Interviewer: The starting design is a nanobody, numbered sequentially along its chain, against a DUF4274 domain-containing protein from Anaerolineae.

Target: MKNMKRSREKASRESGQSLPMPEQRKRLLIERTFTQHEFDRISLGLIAHEMEDKWFVFAEDMQVNFHRSWTGHCIYQIRLEKRDEEYAVAEAWVNRDQEQYRNNDDDYDIALLFFLIDNFLLGKNTPFPLRGDLPENLPKGIYQHNVSGTAHPEIKTKKK

Starting nanobody: QVQLQESGGGLVQAGGSLRLSCAGSGRDFRLYTMAWFRQAPGKEREFVSSIGPGGRSTVYRDSVKGRFTIARDNAANAVYLQMNSLKPEDTAVYYCAAIDADGFDFYWGQGTQVTVSS

In silico complex, binder last:
Amino acid sequence: MKNMKRSREKASRESGQSLPMPEQRKRLLIERTFTQHEFDRISLGLIAHEMEDKWFVFAEDMQVNFHRSWTGHCIYQIRLEKRDEEYAVAEAWVNRDQEQYRNNDDDYDIALLFFLIDNFLLGKNTPFPLRGDLPENLPKGIYQHNVSGTAHPEIKTKKK
Amino acid sequence: QVQLQESGGGLVQAGGSLRLSCAGSGRDFRLYTMAWFRQAPGKEREFVSSIGPGGRSTVYRDSVKGRFTIARDNAANAVYLQMNSLKPEDTAVYYCAAIDADGFDFYWGQGTQVTVSS
Repeated sequence: MKNMKRSREKASRESGQSLPMPEQRKRLLIERTFTQHEFDRISLGLIAHEMEDKWFVFAEDMQVNFHRSWTGHCIYQIRLEKRDEEYAVAEAWVNRDQEQYRNNDDDYDIALLFFLIDNFLLGKNTPFPLRGDLPENLPKGIYQHNVSGTAHPEIKTKKK
Repeated sequence: QVQLQESGGGLVQAGGSLRLSCAGSGRDFRLYTMAWFRQAPGKEREFVSSIGPGGRSTVYRDSVKGRFTIARDNAANAVYLQMNSLKPEDTAVYYCAAIDADGFDFYWGQGTQVTVSS
């Protein structure tokens, strides 16, 4: 499938660069659950195939690791637990080592983590979060592309 | 950290051309989205153009489309802005900027003056 969302290859630790989450990390307070179908899709992760793909995601056991694809830095890490018929986020961590990741706004990181899960892992259309401190007059799409890496929709729709 | 140095500005007649260069130094220049901004006296700094790390994702403000071309050479740690069909309204200090892919921070050069005479 050239629409990458239908034929996803399962990611593993070896599918990309994966450096460990550093000790300088912070707990994100998240209340979210997933259905079995959503958990299965999350478990497939996300493999970076192109230079413009900024994220590499893989799951091991019940832990999902979110890496910047080019550097291998682990930015987010969540642990899921099965609760009845659903899977809940039991723990969530964000990288706070300023040599690896300089953002320190927890609310932004929660929103970005949800954006990554929703749009890249689950195929939903959650809006991209914007920081309140972006430089004036920067077109918002440039920041989104820099953070999310997904090719502009025009480029991807032309390359099926 | 990255350091940026612009060059290539100057005085040119309307209808003329200039090529701006931005030399980058520091780690992993190839990972940054690079951009040009400009600021005329008494006005806010405004976006002109940007180019993604792979060199394929380019954006232009509407008023420069078809006249300006952004390009990058990752082997040379450089970004260029070819400016054709220049107008007096293009007169400004032009700044190179790098957007840090990992830290989501912005780095700015010191600027180069472009003056377009009528």

How does it sit?

Designer: It has no reliable placement on the target. All structures and binding effects here are computed, not measured.

Interviewer: With p.Leu31His/p.Asp102Asn, is predicted binding tightened or loosened?

Designer: Seemingly neither. CDR1 becomes more polar and CDR3 loses a charge, but the pose stays too uncertain to interpret. The start remains the running best.

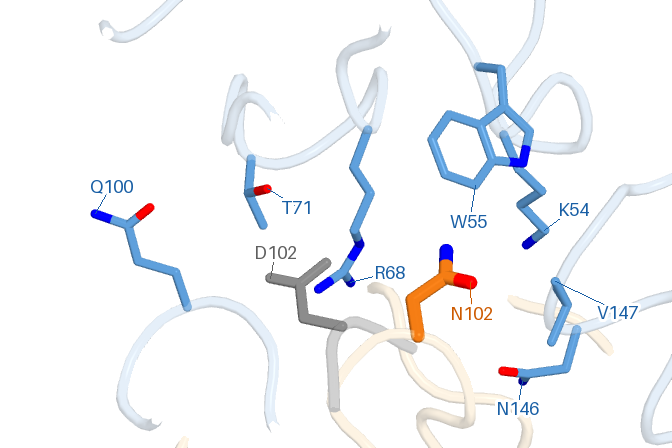
The p.Asp102Asn site with target Arg68, Thr71 and Gln100, showing the old side chain in gray, the new in orange and target residues in blue. Throughout, dashed lines are the polar contacts of just the one model drawn; the text counts only contacts that most of the models share.

Interviewer: Sort p.Asp100Arg/p.Asp102Met: stronger binder, weaker binder, or no change?

Designer: Weaker, as predicted, so it is dropped. CDR3 trades two acids for a base and a hydrophobic side chain, but without a dependable pose, contacts cannot explain the decline.

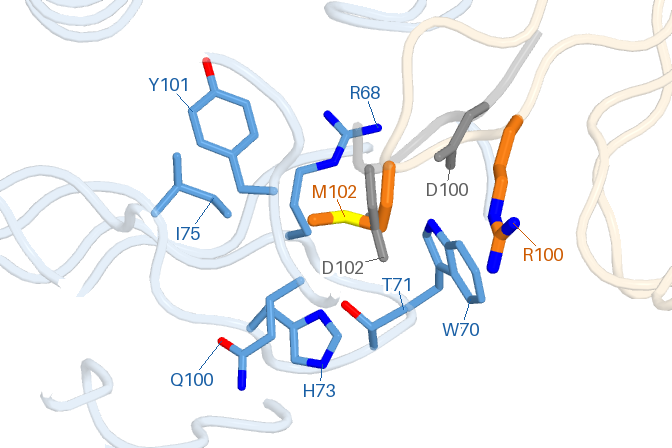
The p.Asp100Arg/p.Asp102Met sites with target Arg68, Trp70 and Tyr101.

Interviewer: Will p.Ser57Phe let the binder engage the target more strongly?

Designer: Yes, far more strongly in the prediction. A credible pose emerges, with the new CDR2 ring against target His145. Phenylalanine probably offers that helix a broad packing surface that serine lacks. This becomes the running best.

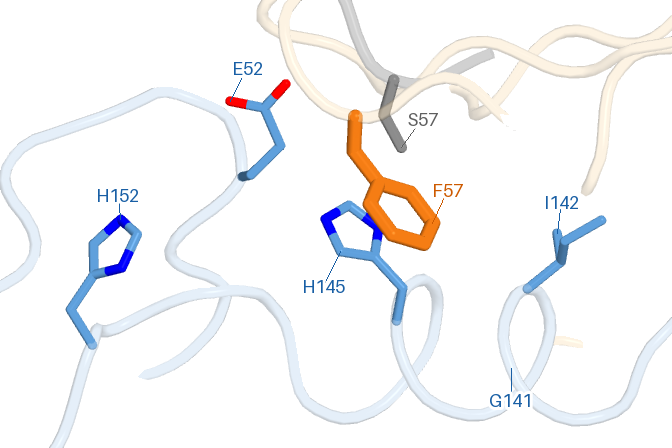
The p.Ser57Phe site with target Gly141, Ile142 and His145.

Interviewer: What happens to affinity with p.Gly52Ser/p.Ala101Pro?

Designer: Predicted affinity rises, and both carry forward. In CDR2, glycine only grazed target Glu52 and His145, whereas serine hydrogen-bonds to that glutamate. Proline keeps alanine's backbone hydrogen bond to target Arg68 and may stiffen CDR3. Either could be responsible.

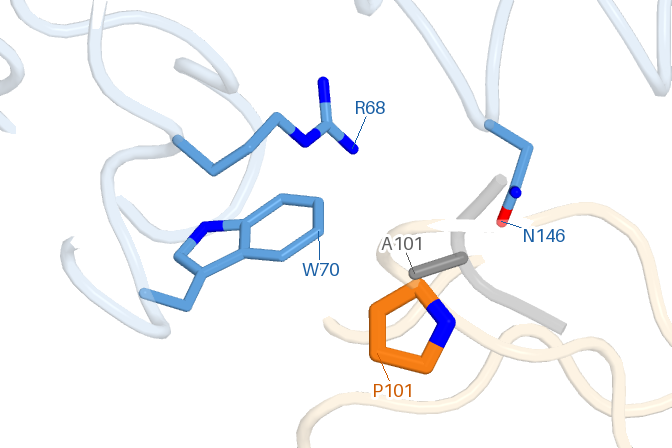
The p.Ala101Pro site with target Arg68, Trp70 and Asn146.

Interviewer: p.Met34Val/p.Ile99Leu: keep or toss, binding-wise?

Designer: Keep; modelled binding improves, giving a new running best. CDR1 position 34 has no lasting target contact either way. In CDR3, isoleucine skimmed target Ile142 and Asn146, while leucine nestles against target Tyr143 and Asn146. Branching farther from the backbone may suit that helix, though the valine could contribute indirectly.

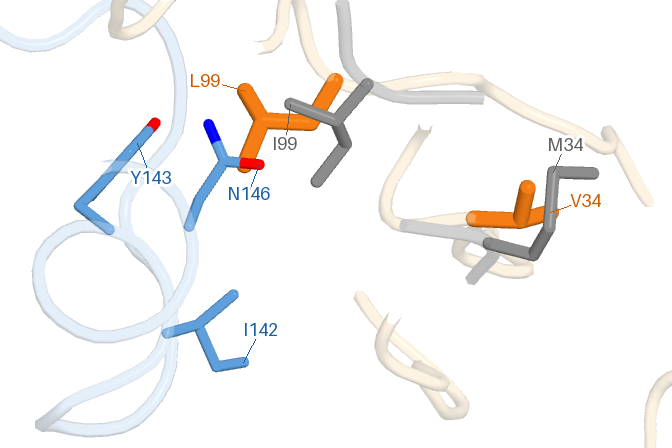
The p.Met34Val/p.Ile99Leu sites with target Ile142, Tyr143 and Asn146.

Interviewer: Does p.Leu99Val/p.Phe106Met tighten or loosen binding?

Designer: It loosens it greatly, by the look of the model, so neither stays. The shorter valine loses target Tyr143 and hardly reaches Asn146. Further along CDR3, phenylalanine covered target Glu136 and Leu138, while methionine meets Pro135 instead. Both changes plausibly weaken the packing.

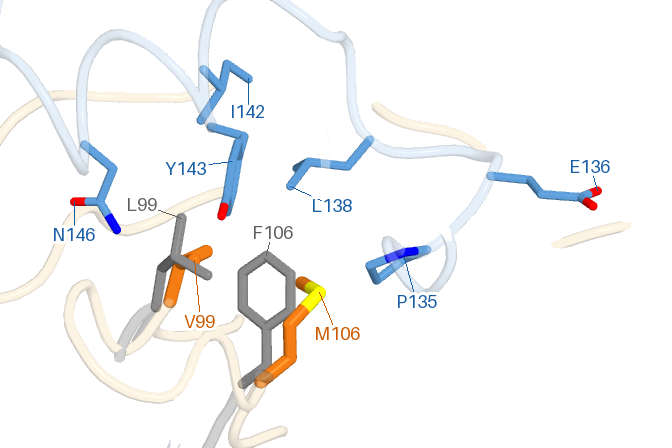
The p.Leu99Val/p.Phe106Met sites with target Pro135, Leu138 and Tyr143.

Interviewer: Which bin for p.Phe57Gly/p.Leu99Ile: stronger, weaker or unchanged?

Designer: Much weaker, computationally, and discarded. The ring lay across target Gly141, Ile142 and His145; glycine offers just a backbone hydrogen bond to target Glu52. Isoleucine holds target Asn146 but loses Tyr143. Both loosen their grip on that helix, so the blame may be shared.

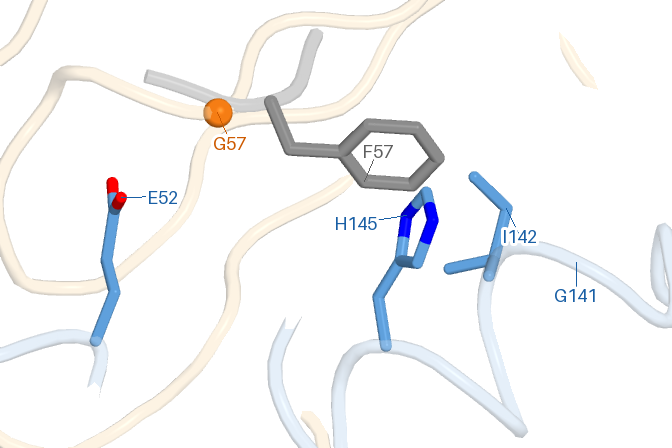
The p.Phe57Gly site with target Glu52, Ile142 and His145.

Interviewer: Will p.Asp102Thr/p.Phe104Ala make engagement stronger?

Designer: No, far weaker in the prediction, so the running best stands. At these CDR3 positions, neutral threonine still touches target Tyr101 but forfeits aspartate's salt bridge to target Arg68. Phenylalanine sat among target Tyr108, Arg131, Leu134 and Tyr143, a space alanine seems too small to fill.

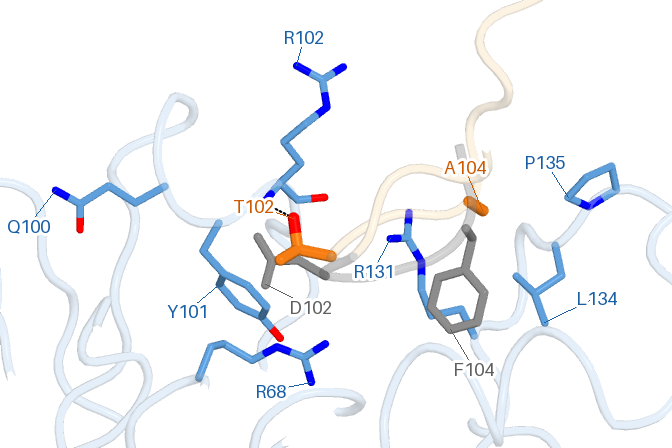
The p.Asp102Thr/p.Phe104Ala sites with target Arg68, Arg131 and Leu134.

Interviewer: What does p.Tyr107His do to affinity?

Designer: Predicted affinity falls, and tyrosine stays. This CDR3 residue hydrogen-bonded to target Arg102, which the shorter histidine apparently cannot reach. Backbone bonds from binder Asp102 and Gly103 also vanish, suggesting that tyrosine helps position the loop.

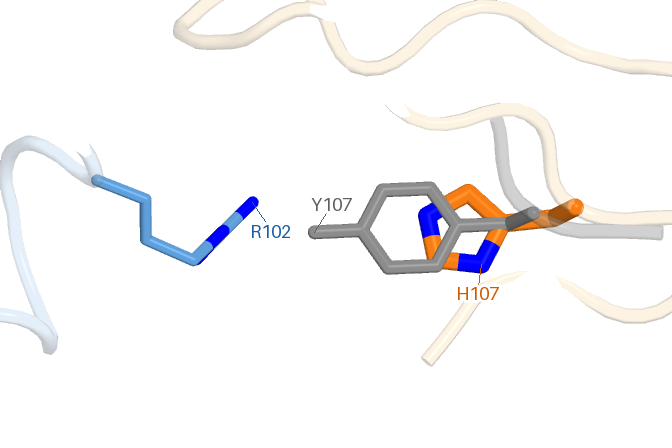
The p.Tyr107His site with target Arg102.

Interviewer: Keep or toss p.Phe57Tyr/p.Leu99Ile?

Designer: Toss; modelled binding worsens sharply. Tyrosine retains target Gly141 and His145 but loses Ile142, and isoleucine again loses target Tyr143. The hydroxyl may suit this nonpolar spot poorly, but its effect cannot be separated from the isoleucine's.

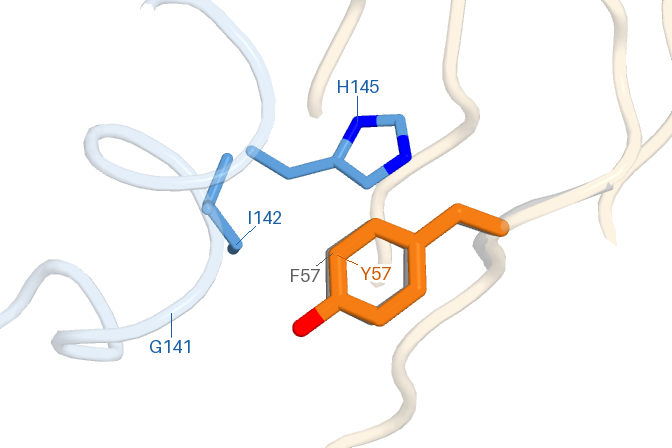
The p.Phe57Tyr site with target Gly141, Ile142 and His145.

Interviewer: With p.Arg30Lys/p.Leu99Phe, is binding tighter or looser?

Designer: Much looser, the prediction suggests, so both go. CDR1 loses only a faint touch on target Met51. Phenylalanine keeps leucine's partners and adds a backbone bond to target Asn146, so local contacts hardly explain it. Binder Asp102 and Gly103 lose backbone bonds, perhaps because the extra bulk displaces CDR3.

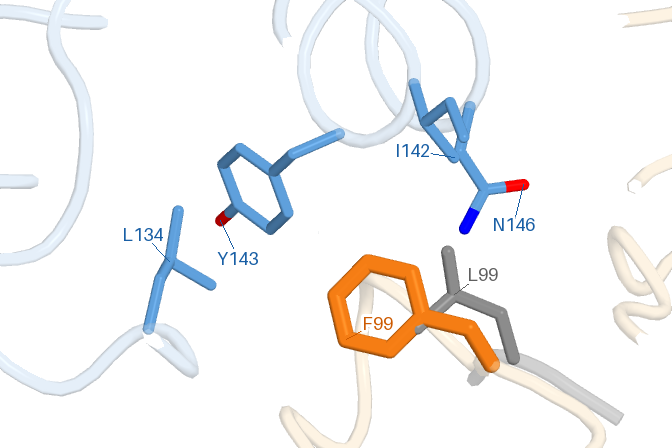
The p.Leu99Phe site with target Ile142, Tyr143 and Asn146.

Interviewer: Sort p.Pro101Glu/p.Phe104Thr: stronger, weaker or no change?

Designer: A weaker predicted binder, and not retained. Glutamate keeps proline's backbone bond, forms a salt bridge with target Arg68 and hydrogen-bonds to target Thr71, but binder Asp102 loses its own bridge. Threonine replaces the ring's packing with a hydrogen bond to target Arg131. The polar gains apparently fail to cover the losses.

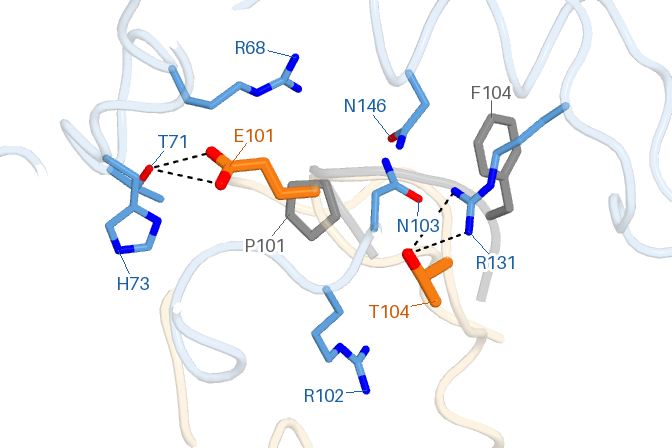
The p.Pro101Glu/p.Phe104Thr sites with target Arg68, Thr71 and Arg131.

Interviewer: Will p.Asp102Glu/p.Tyr107Leu let it engage more strongly?

Designer: No, far less strongly as modelled; both are dropped. Glutamate preserves the salt bridge to target Arg68, but trades target Tyr101 and Asn103 for Gln100 and Thr71. Leucine has no hydroxyl for target Arg102. Conserving the charge does not appear to be enough in this pair.

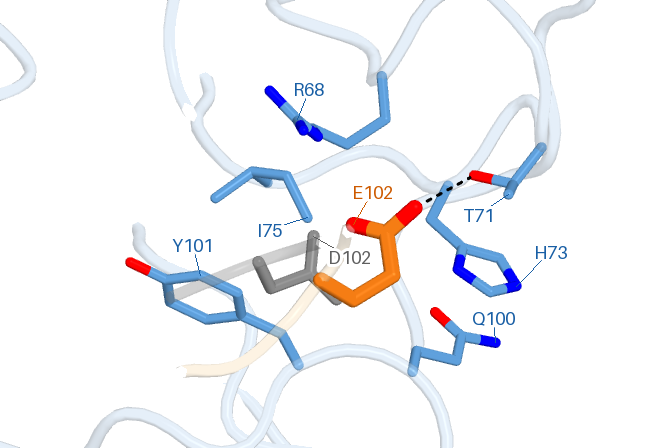
The p.Asp102Glu site with target Arg68, Thr71 and Gln100.

Interviewer: What happens to affinity with p.Gly55Pro/p.Asp102Gly?

Designer: Predicted affinity falls steeply, leaving the running best unchanged. Proline, lacking an amide hydrogen, merely rests on target Glu52 where glycine's backbone bonded to it, and the bonds from CDR2 neighbours Ser52 and Gly54 go too. Glycine at 102 gives up the salt bridge to target Arg68.

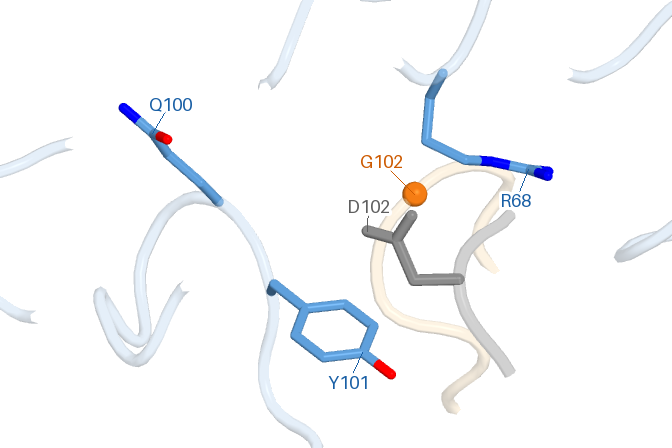
The p.Asp102Gly site with target Arg68, Gln100 and Tyr101.

Interviewer: p.Pro53Ala/p.Gly103Met: keep or toss?

Designer: Toss; computed binding is far worse. CDR2's proline leaned on target Met51, which alanine only brushes. In CDR3, glycine's backbone bond to target Asn146 gives way to methionine lying against target Glu99, Gln100 and Arg102. Accommodating that side chain may rearrange the loop.

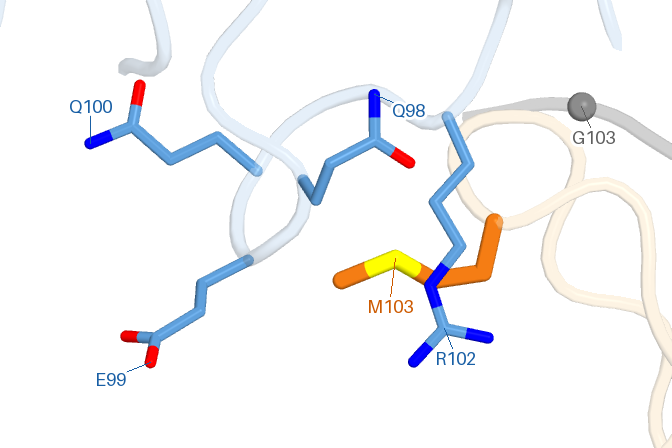
The p.Gly103Met site, with the old binder laid onto the new pose, and target Glu99, Gln100 and Arg102.

Interviewer: Is binding tightened or loosened by p.Gly54Tyr/p.Asp100Tyr?

Designer: Greatly loosened, by the look of the prediction, so neither stays. Tyrosine at 54 reaches target Met51 and Trp70 but loses glycine's backbone bond to target Glu52. Tyrosine at 100 keeps the backbone bond to target Asn146 and adds packing on target Arg102. Binder Phe57 and Val59 leave target Ile142, so the new rings may disturb the existing fit.

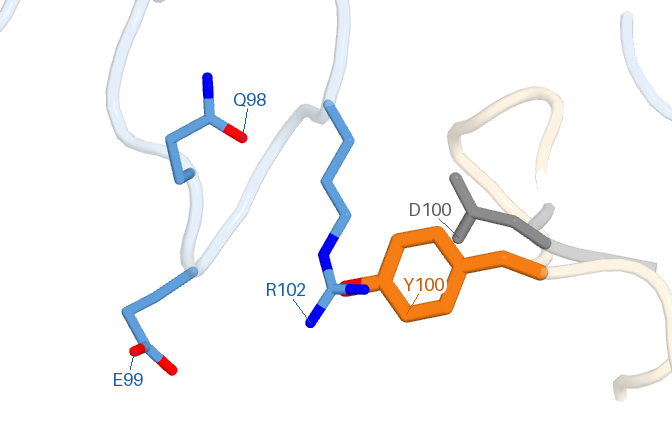
The p.Asp100Tyr site with target Gln98, Glu99 and Arg102.

Interviewer: Where does p.Asp100Thr/p.Phe104Tyr belong: stronger, weaker or unchanged?

Designer: Much weaker, as predicted, and discarded. Threonine preserves the backbone bond to target Asn146. Tyrosine hydrogen-bonds to target Arg131 but leaves Tyr108, Leu134 and Tyr143 for Arg102 and Asn103. Its hydroxyl may favor those polar surroundings. Binder Asp102 also loses its salt bridge, and either mutation could be responsible.

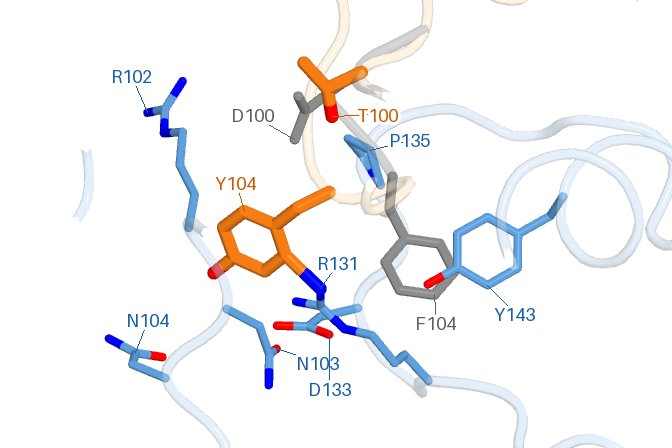
The p.Asp100Thr/p.Phe104Tyr sites with target Arg102, Arg131 and Tyr143.

Interviewer: Which design is best overall?

Designer: The one from round five, carrying p.Met34Val/p.Gly52Ser/p.Ser57Phe/p.Ile99Leu/p.Ala101Pro. It has a confident modelled interface and is predicted to bind far better than the start.

Final nanobody: QVQLQESGGGLVQAGGSLRLSCAGSGRDFRLYTVAWFRQAPGKEREFVSSISPGGRFTVYRDSVKGRFTIARDNAANAVYLQMNSLKPEDTAVYYCAALDPDGFDFYWGQGTQVTVSS

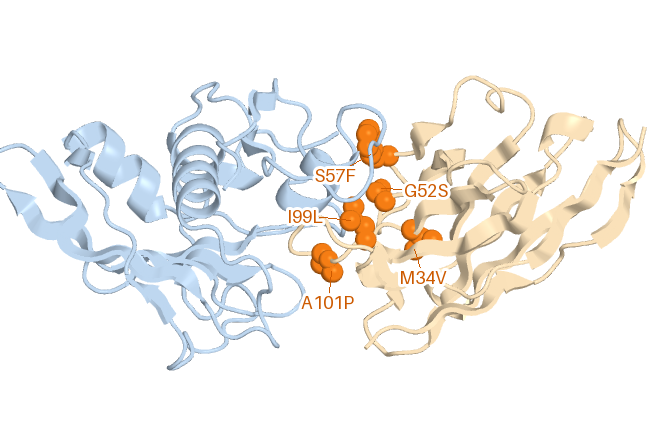
The final complex, with the target pale blue, the binder pale orange and side chains that differ from the start as orange spheres.

Interviewer: What does this target want from a binder?

Designer: The predictions favor nonpolar packing around the target helix bearing Ile142, Tyr143 and His145, supplied by binder Phe57, Leu99 and Phe104. Binder Phe106 and framework Phe37 and Phe47 cover nearby target Leu138.

They also favor well-placed polar partners: binder Ser52 and the Gly54 and Gly55 backbone for target Glu52, Asp102 for target Arg68, Tyr107 for target Arg102, and the CDR3 backbone for target Asn146.

They disfavor shrinking the packing rings or adding hydroxyls to them, resizing binder Leu99, removing the acid at 102, and replacing those loop glycines. Most of that comes from paired mutations, so the firmest individual preferences are phenylalanine over serine at 57 and tyrosine over histidine at 107.